Scientist: The target is a PqqD family protein from Bacteroidales: MRIRKGFVLRKICGEWVIEGEGLEQIDFNKLVILNTSAAYLWEQVEEKEFSVEQLADLLIKRYGIARELAVRDAASLCEQWVKVGLVE

The starting nanobody, numbered sequentially, is: EVQLVESGGGLVQPGGSLRLSCTASGMSQSIYILGWYRQAPGNQRELAATISSGGSIKYADSVKGRFTISRDKNTVYLQMNSLKPEDTAVYYCHLKEFFPAIKAVRYWGQGTQVTVSS

In silico complex, binder last:
Amino acid sequence: MRIRKGFVLRKICGEWVIEGEGLEQIDFNKLVILNTSAAYLWEQVEEKEFSVEQLADLLIKRYGIARELAVRDAASLCEQWVKVGLVE
Amino acid sequence: EVQLVESGGGLVQPGGSLRLSCTASGMSQSIYILGWYRQAPGNQRELAATISSGGSIKYADSVKGRFTISRDKNTVYLQMNSLKPEDTAVYYCHLKEFFPAIKAVRYWGQGTQVTVSS
Repeated sequence: MRIRKGFVLRKICGEWVIEGEGLEQIDFNKLVILNTSAAYLWEQVEEKEFSVEQLADLLIKRYGIARELAVRDAASLCEQWVKVGLVE
Repeated sequence: EVQLVESGGGLVQPGGSLRLSCTASGMSQSIYILGWYRQAPGNQRELAATISSGGSIKYADSVKGRFTISRDKNTVYLQMNSLKPEDTAVYYCHLKEFFPAIKAVRYWGQGTQVTVSS
């Protein structure tokens, strides 16, 4: 899977916020807010194709958590990124 | 996709009343905050009244005692009594859904104009 083109992660007033870029401000009425770990993963995989396993490996490397937890959290994050329209 | 549809705005004299409604469709989360923000010309959007999925209610100090928020499932109502010219603004329905793995998504309606003028 891959992050859709036209989304940019910015830090605004202490929050990680996804904005549309250029004509891809698809929905001025929708604002996605990422937590710190989701923002980290976004930065690691932007402009790349990635898998749930690759995200889990990044979480293990960054946070030192158990693989079972990392896979569960990565899978949940991917599901939610699909649901809110961030990935293709 | 989440959509917020507002209605109930209009022109009213000072001391009058209006009732706003907003129906949220396409919600996917059980933990959320739903309510109303308002924006007067030249100002930032500010909270007017919100109600959480758990029933917790919050009002701006400027509207306490005059505005009443209520919710029936995915529809939220704002009863606005004793309206003042200072209440003139575009009122936006607002939804914040909490997503455990990312954090949150905020959604805004198109807004409904409330004008309080003699």

Colleague: None of these binders has been made or tested, so every structure and outcome is a prediction.

Scientist: How does the binder fare with Pro100 to Asn, Arg106 to Thr and Tyr107 to Phe, in CDR3?

Colleague: This candidate scores far below the start, our reference, with no reliable binding arrangement. Originally, Arg106 pairs backbones with target Leu31 and lies against Ile33, while Tyr107 meets target Lys30. Pro100 makes little contact but may stiffen the loop.

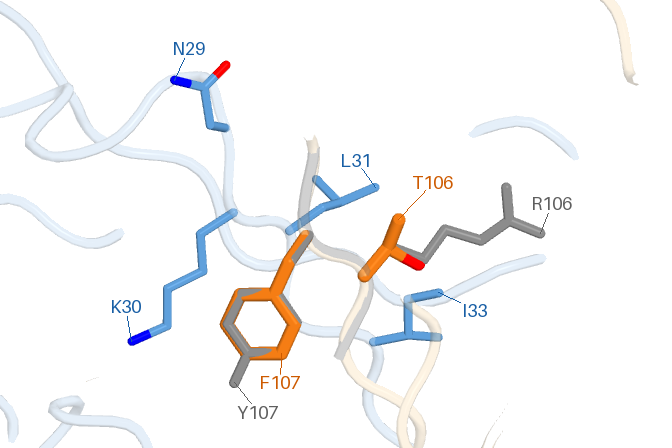
Arg106 to Thr and Tyr107 to Phe, overlaid on the reference pose, with old side chains gray, new ones orange, and target Asn29, Lys30, Leu31 and Ile33 blue. These views use one predicted model apiece and draw its polar contacts as dashes; the text goes by what most predictions agree on, which may be fewer bonds.

Scientist: What about Lys103 to Arg, Arg106 to Asn and Tyr107 to Arg?

Colleague: They are predicted to be strongly deleterious, leaving the binder's placement uncertain. CDR3's Lys103 rests along target Ile33, Leu34 and Asn35. Arginine keeps its charge, but a new positive charge at binder position 107 might repel target Lys30.

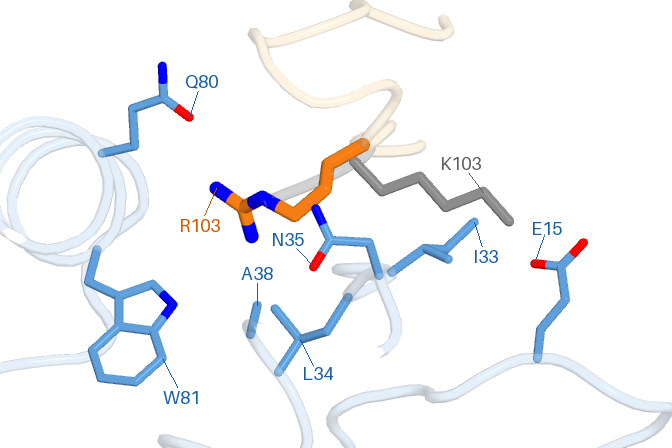
Lys103 to Arg, overlaid on the reference pose near target Ile33, Leu34 and Asn35.

Scientist: And Ser28 to Gln in CDR1, with Ala101 to Gln and Lys103 to Phe in CDR3?

Colleague: That is computed to be very unfavorable, with no convincing complex. Ser28 only grazes target Lys83, but Ala101 nestles against target Ser76, Leu77 and Gln80, where glutamine may not fit.

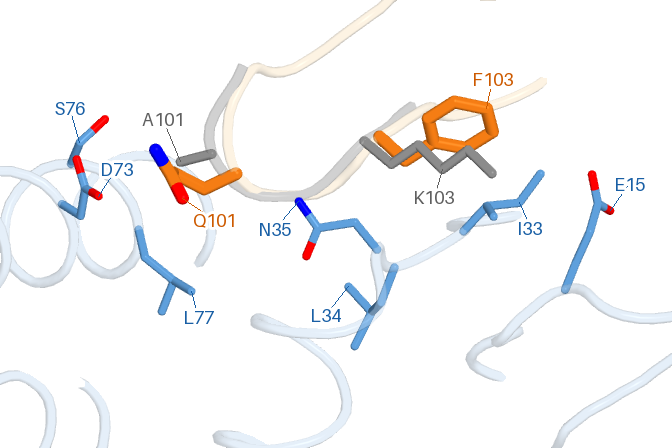
Ala101 to Gln and Lys103 to Phe, with target Ile33, Asn35, Ser76 and Leu77.

Scientist: Suppose Ser28 to Gln comes with Ala101 to Leu and Ala104 to Asn?

Colleague: It also scores far below the reference and cannot be placed reliably. CDR3's Ala104 shares a backbone hydrogen bond with target Ile33. Enlarging both alanines may prevent the loop's close approach.

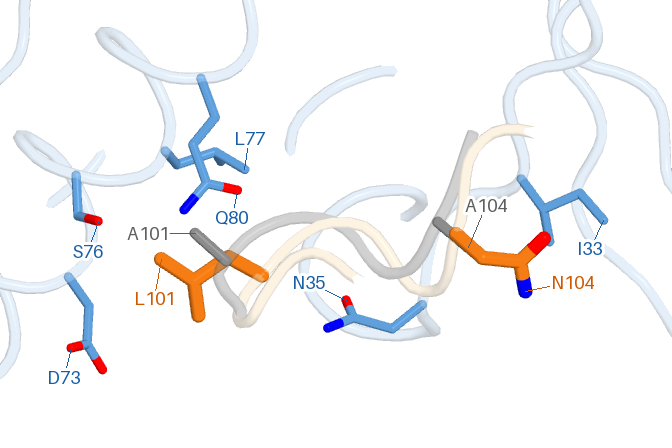
Ala101 to Leu and Ala104 to Asn, with target Ile33, Ser76, Leu77 and Gln80.

Scientist: What of Lys58 to Asn in CDR2 and Phe99 to Trp in CDR3?

Colleague: The pair is predicted to be beneficial and joins the reference. Trp99 keeps phenylalanine's contacts with target Gln80 and Val84 and also reaches Lys83 on that helix. Binder Ile102 gains target Leu77, while binder Val105 loses target Val84. Position 58 has no lasting contact either way, so the larger ring is the likelier cause, though it is not isolated.

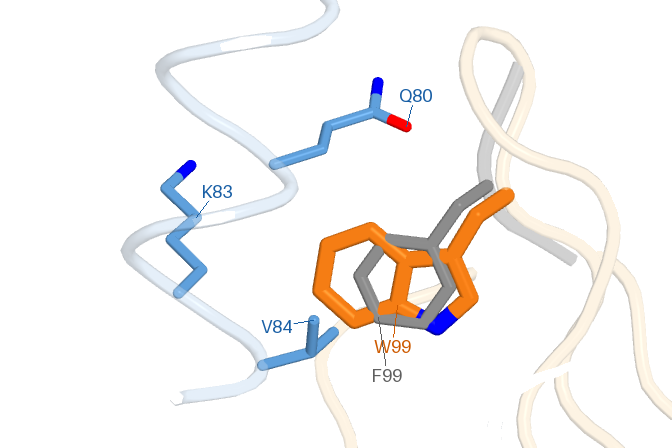
Phe99 to Trp, with target Gln80, Lys83 and Val84.

Scientist: How about Pro100 to Glu, Arg106 to Gln and Tyr107 to Glu?

Colleague: They are computed to be highly unfavorable, and no dependable arrangement emerges. Glutamate might seem to suit target Lys30, but the binder gives up the ring that rests there and the arginine lying against target Ile33.

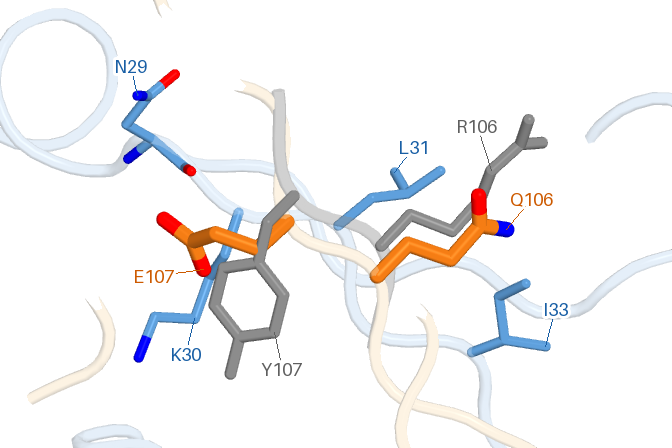
Arg106 to Gln and Tyr107 to Glu, with target Lys30, Leu31 and Ile33.

Scientist: And Ile102 to Thr with Arg106 to Gly, both in CDR3?

Colleague: This scores far below the reference, with no clear docking. Ile102 sits among the target's hydrophobic Leu34, Leu77 and Val84. Smaller, polar threonine probably fills that space poorly, and glycine may loosen the loop.

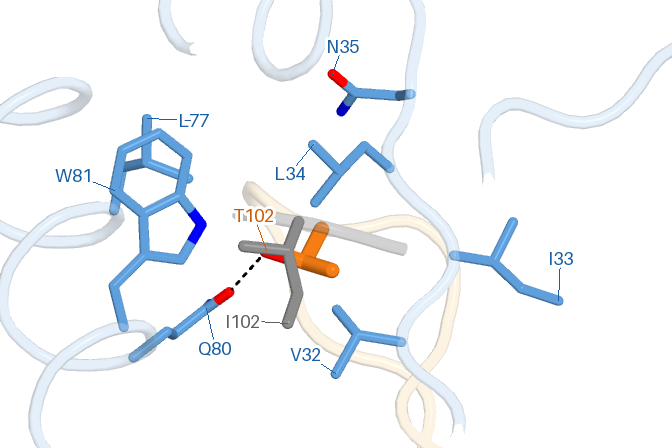
Ile102 to Thr, with target Leu34, Asn35, Leu77 and Gln80.

Scientist: What happens with Ser28 to Asp and, in CDR3, Lys96 to Glu?

Colleague: The result is computed to be favorable, so both carry forward. Asp28 brushes target Lys83, which serine does not steadily touch here. Position 96 has no stable contact before or after, but binder Arg106 gains a salt bridge to target Glu15. Charge attraction near that lysine or a repositioned arginine could explain the gain.

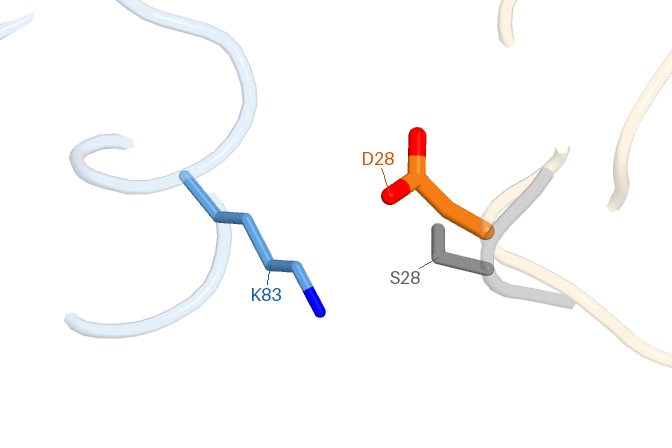
Ser28 to Asp, with target Lys83.

Scientist: Then Trp99 to Tyr, Val105 to Asp and Arg106 to Tyr?

Colleague: These are predicted to be severely deleterious, and the binding mode is unresolved. Tyrosine cannot keep the salt bridge to target Glu15. Aspartate also puts a charge where CDR3's Val105 meets target Lys30 and nonpolar Val32, which may be costly.

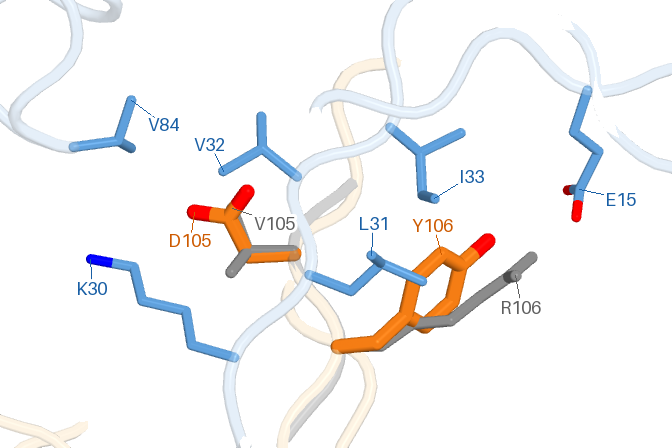
Arg106 to Tyr and Val105 to Asp, overlaid on the reference pose near target Glu15, Lys30 and Val32.

Scientist: What about Lys103 to Leu, Val105 to Ile and Arg106 to His?

Colleague: The candidate scores far below the reference, without a trustworthy complex. Isoleucine is a modest change, but histidine is shorter than arginine and mostly uncharged, so probably a poor partner for target Glu15.

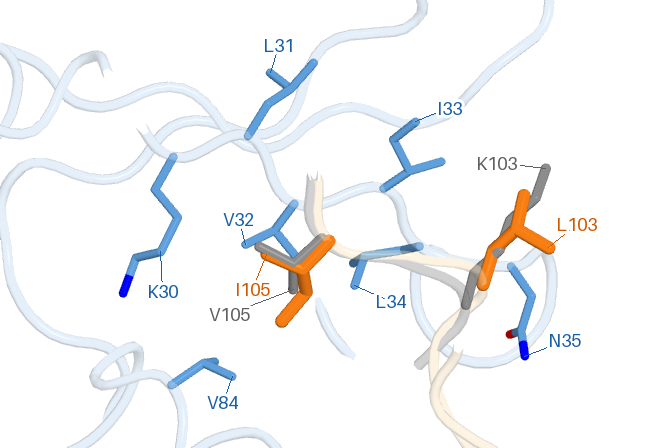
Lys103 to Leu and Val105 to Ile, with target Lys30, Val32, Ile33 and Asn35.

Scientist: And Ile102 to Trp with Ala104 to Thr?

Colleague: That pair is computed to be very unfavorable, and its placement is doubtful. In this reference, Ile102 fits among target Leu34, Gln80, Trp81 and Val84, and Ala104 touches target Ile33. Extra bulk may crowd either site.

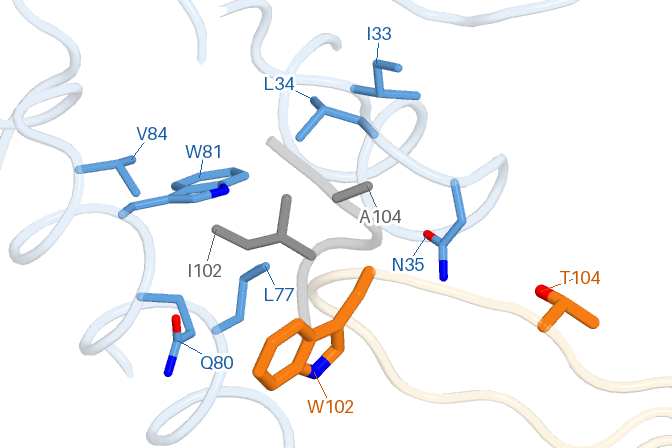
Ile102 to Trp and Ala104 to Thr, with target Ile33, Leu34, Trp81 and Val84.

Scientist: How do Pro100 to Tyr, Arg106 to Val and Tyr107 to Glu fare?

Colleague: They score far below the reference, with no settled arrangement. Proline's rigidity, the bridge to target Glu15 and the ring against target Lys30 go together, so any could be responsible.

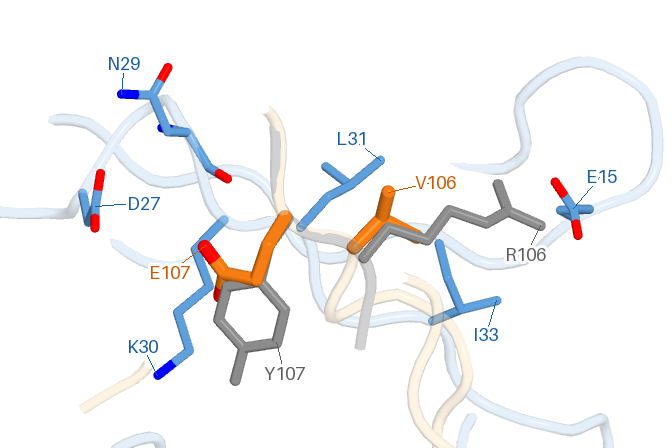
Arg106 to Val and Tyr107 to Glu, overlaid on the reference pose near target Glu15, Lys30 and Ile33.

Scientist: What of Lys103 to Glu and Tyr107 to Gln?

Colleague: The combination is predicted to be strongly deleterious, and docking is unreliable even with binder Arg106 intact. The replacements may cover the target's Lys30 to Asn35 stretch less well, and the reversed charge might repel target Glu15.

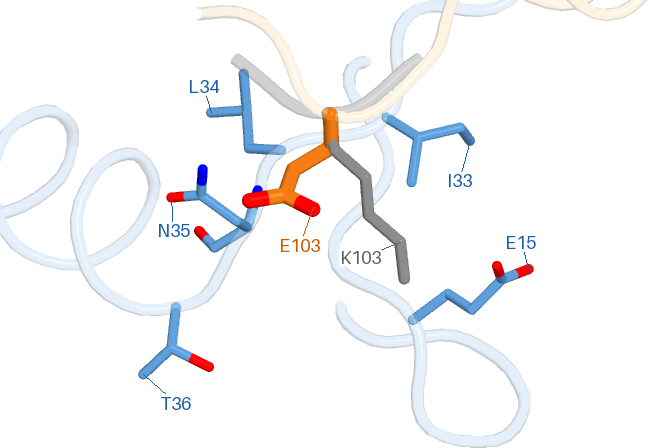
Lys103 to Glu, overlaid on the reference pose near target Glu15, Ile33 and Asn35.

Scientist: And Ala101 to Ser with Ile102 to Phe?

Colleague: This is computed to be highly unfavorable, giving no credible complex. Both original residues hydrogen-bond through their backbones to target Asn35 and Gln80. Phenylalanine stays hydrophobic, but its shape, or serine's polarity, may disturb that fit.

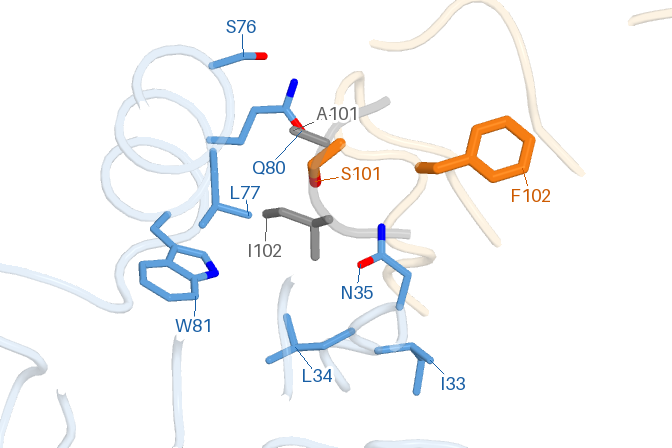
Ile102 to Phe and Ala101 to Ser, overlaid on the reference pose near target Asn35, Leu77 and Gln80.

Scientist: Suppose we take Trp99 to Ser, Ala101 to Asn and Ile102 to Asn?

Colleague: That scores far below the reference, and the binder's position is unclear. Side chains resting on the target's helix around Gln80 all turn polar, probably sacrificing hydrophobic burial.

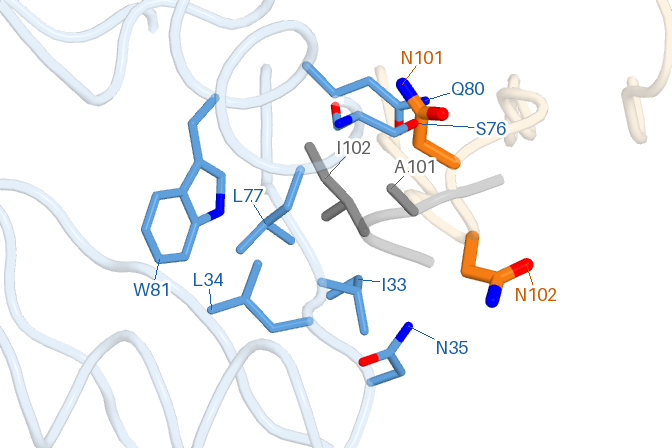
Ile102 to Asn and Ala101 to Asn, overlaid on the reference pose near target Leu34, Leu77 and Trp81.

Scientist: What about Asp28 to Ile, Glu96 to Met and Trp99 to Phe?

Colleague: These mutations are predicted to be severely deleterious, although the binder still docks. Phe99 keeps target Gln80 and Val84 but loses Lys83, and binder Arg106 loses its salt bridge. Ile28 and Met96 only skim target Lys83 and Ile33, respectively. This suggests the acids, the tryptophan or both matter.

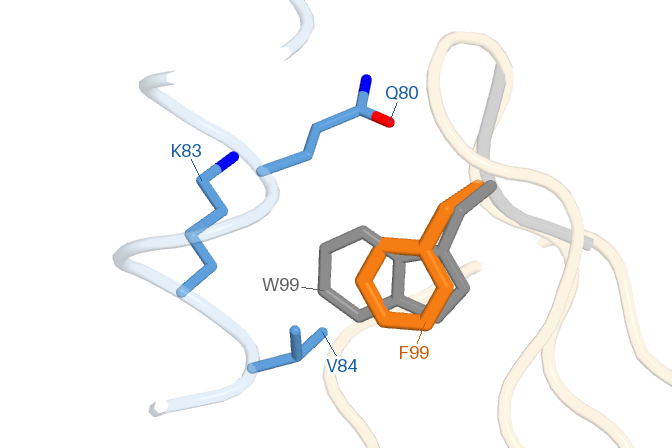
Trp99 to Phe, with target Gln80, Lys83 and Val84.

Scientist: And Ile102 to Leu, Ala104 to Ser and Val105 to Pro?

Colleague: The set is computed to be very unfavorable, with no well-defined complex. Val105 lies between residues that pair backbones with target Ile33 and Leu31, and proline may distort that stretch. The subtler mutations cannot be judged separately.

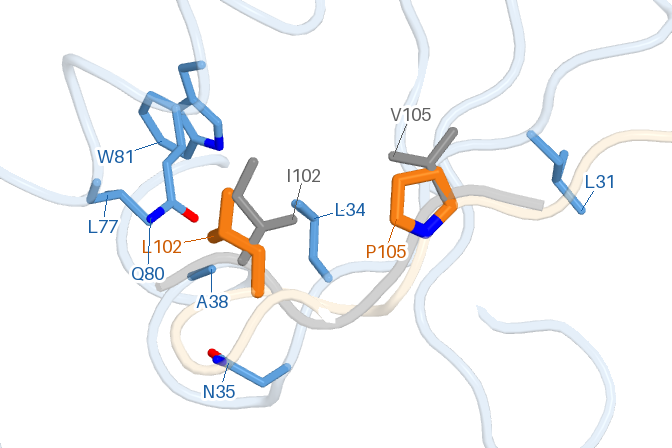
Ile102 to Leu and Val105 to Pro, overlaid on the reference pose near target Leu31, Leu34 and Trp81.

Scientist: How about Ser30 to Asp and Ile31 to Asp in CDR1, with Ile57 to Thr in CDR2?

Colleague: This candidate scores above the reference and replaces it. None of these positions steadily touches the target before or after. The binder's framework Trp108 gains contact with target Leu31, but the contacts do not clearly explain the improvement.

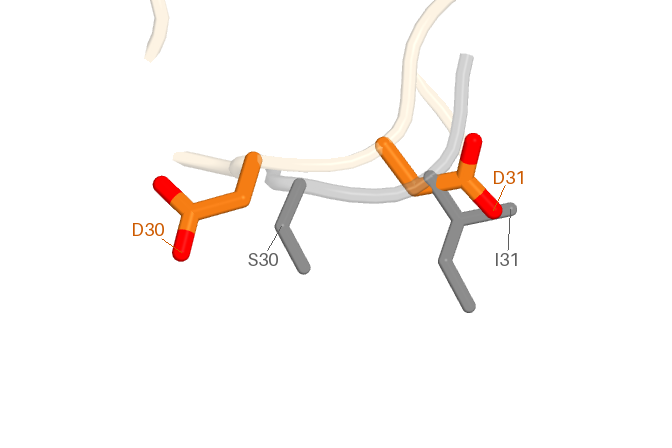
Ser30 to Asp and Ile31 to Asp, with no target residue close enough to draw.

Scientist: Which design is best overall?

Colleague: That one, which scores far above the start and has a confidently predicted interface. It carries Asp28, Asp30, Asp31, Thr57, Asn58, Glu96 and Trp99: EVQLVESGGGLVQPGGSLRLSCTASGMDQDDYILGWYRQAPGNQRELAATISSGGSTNYADSVKGRFTISRDKNTVYLQMNSLKPEDTAVYYCHLEEFWPAIKAVRYWGQGTQVTVSS

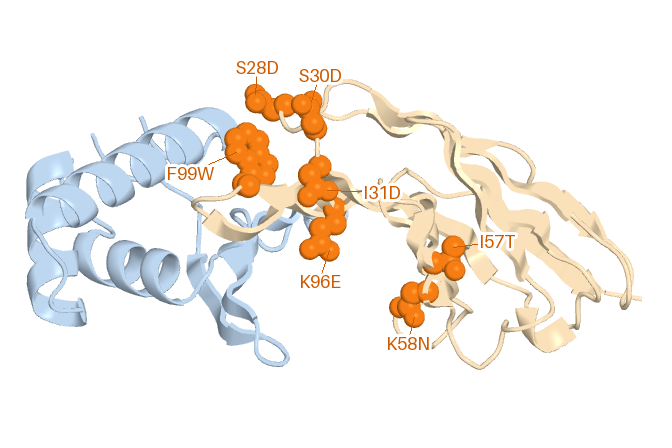
The final complex, with the target pale blue, the binder pale orange and side chains that differ from the start as orange spheres.

Scientist: So what does this target want from a binder?

Colleague: The predictions favor a CDR3 that, with Trp108, pairs backbones with target Asn29, Leu31, Ile33 and Asn35 while covering the neighboring helix. On the binder, they favor a large aromatic at 99, small alanines at 101 and 104, and branched hydrophobic Ile102 and Val105. Long Lys103 lies along the target's strand, Arg106 bridges to target Glu15, and target Lys30 meets both the binder's Tyr107 ring and, through a salt bridge, its Glu1.

Added negative charge outside this core is also favored, though always alongside other mutations. The predictions argue against bulk or polarity at 101, 102 and 104, and against losing Arg106 or Tyr107. Every candidate altering positions 100 to 107 is computed to be far worse, but each has several mutations, so the caution applies to the stretch more firmly than to any one residue.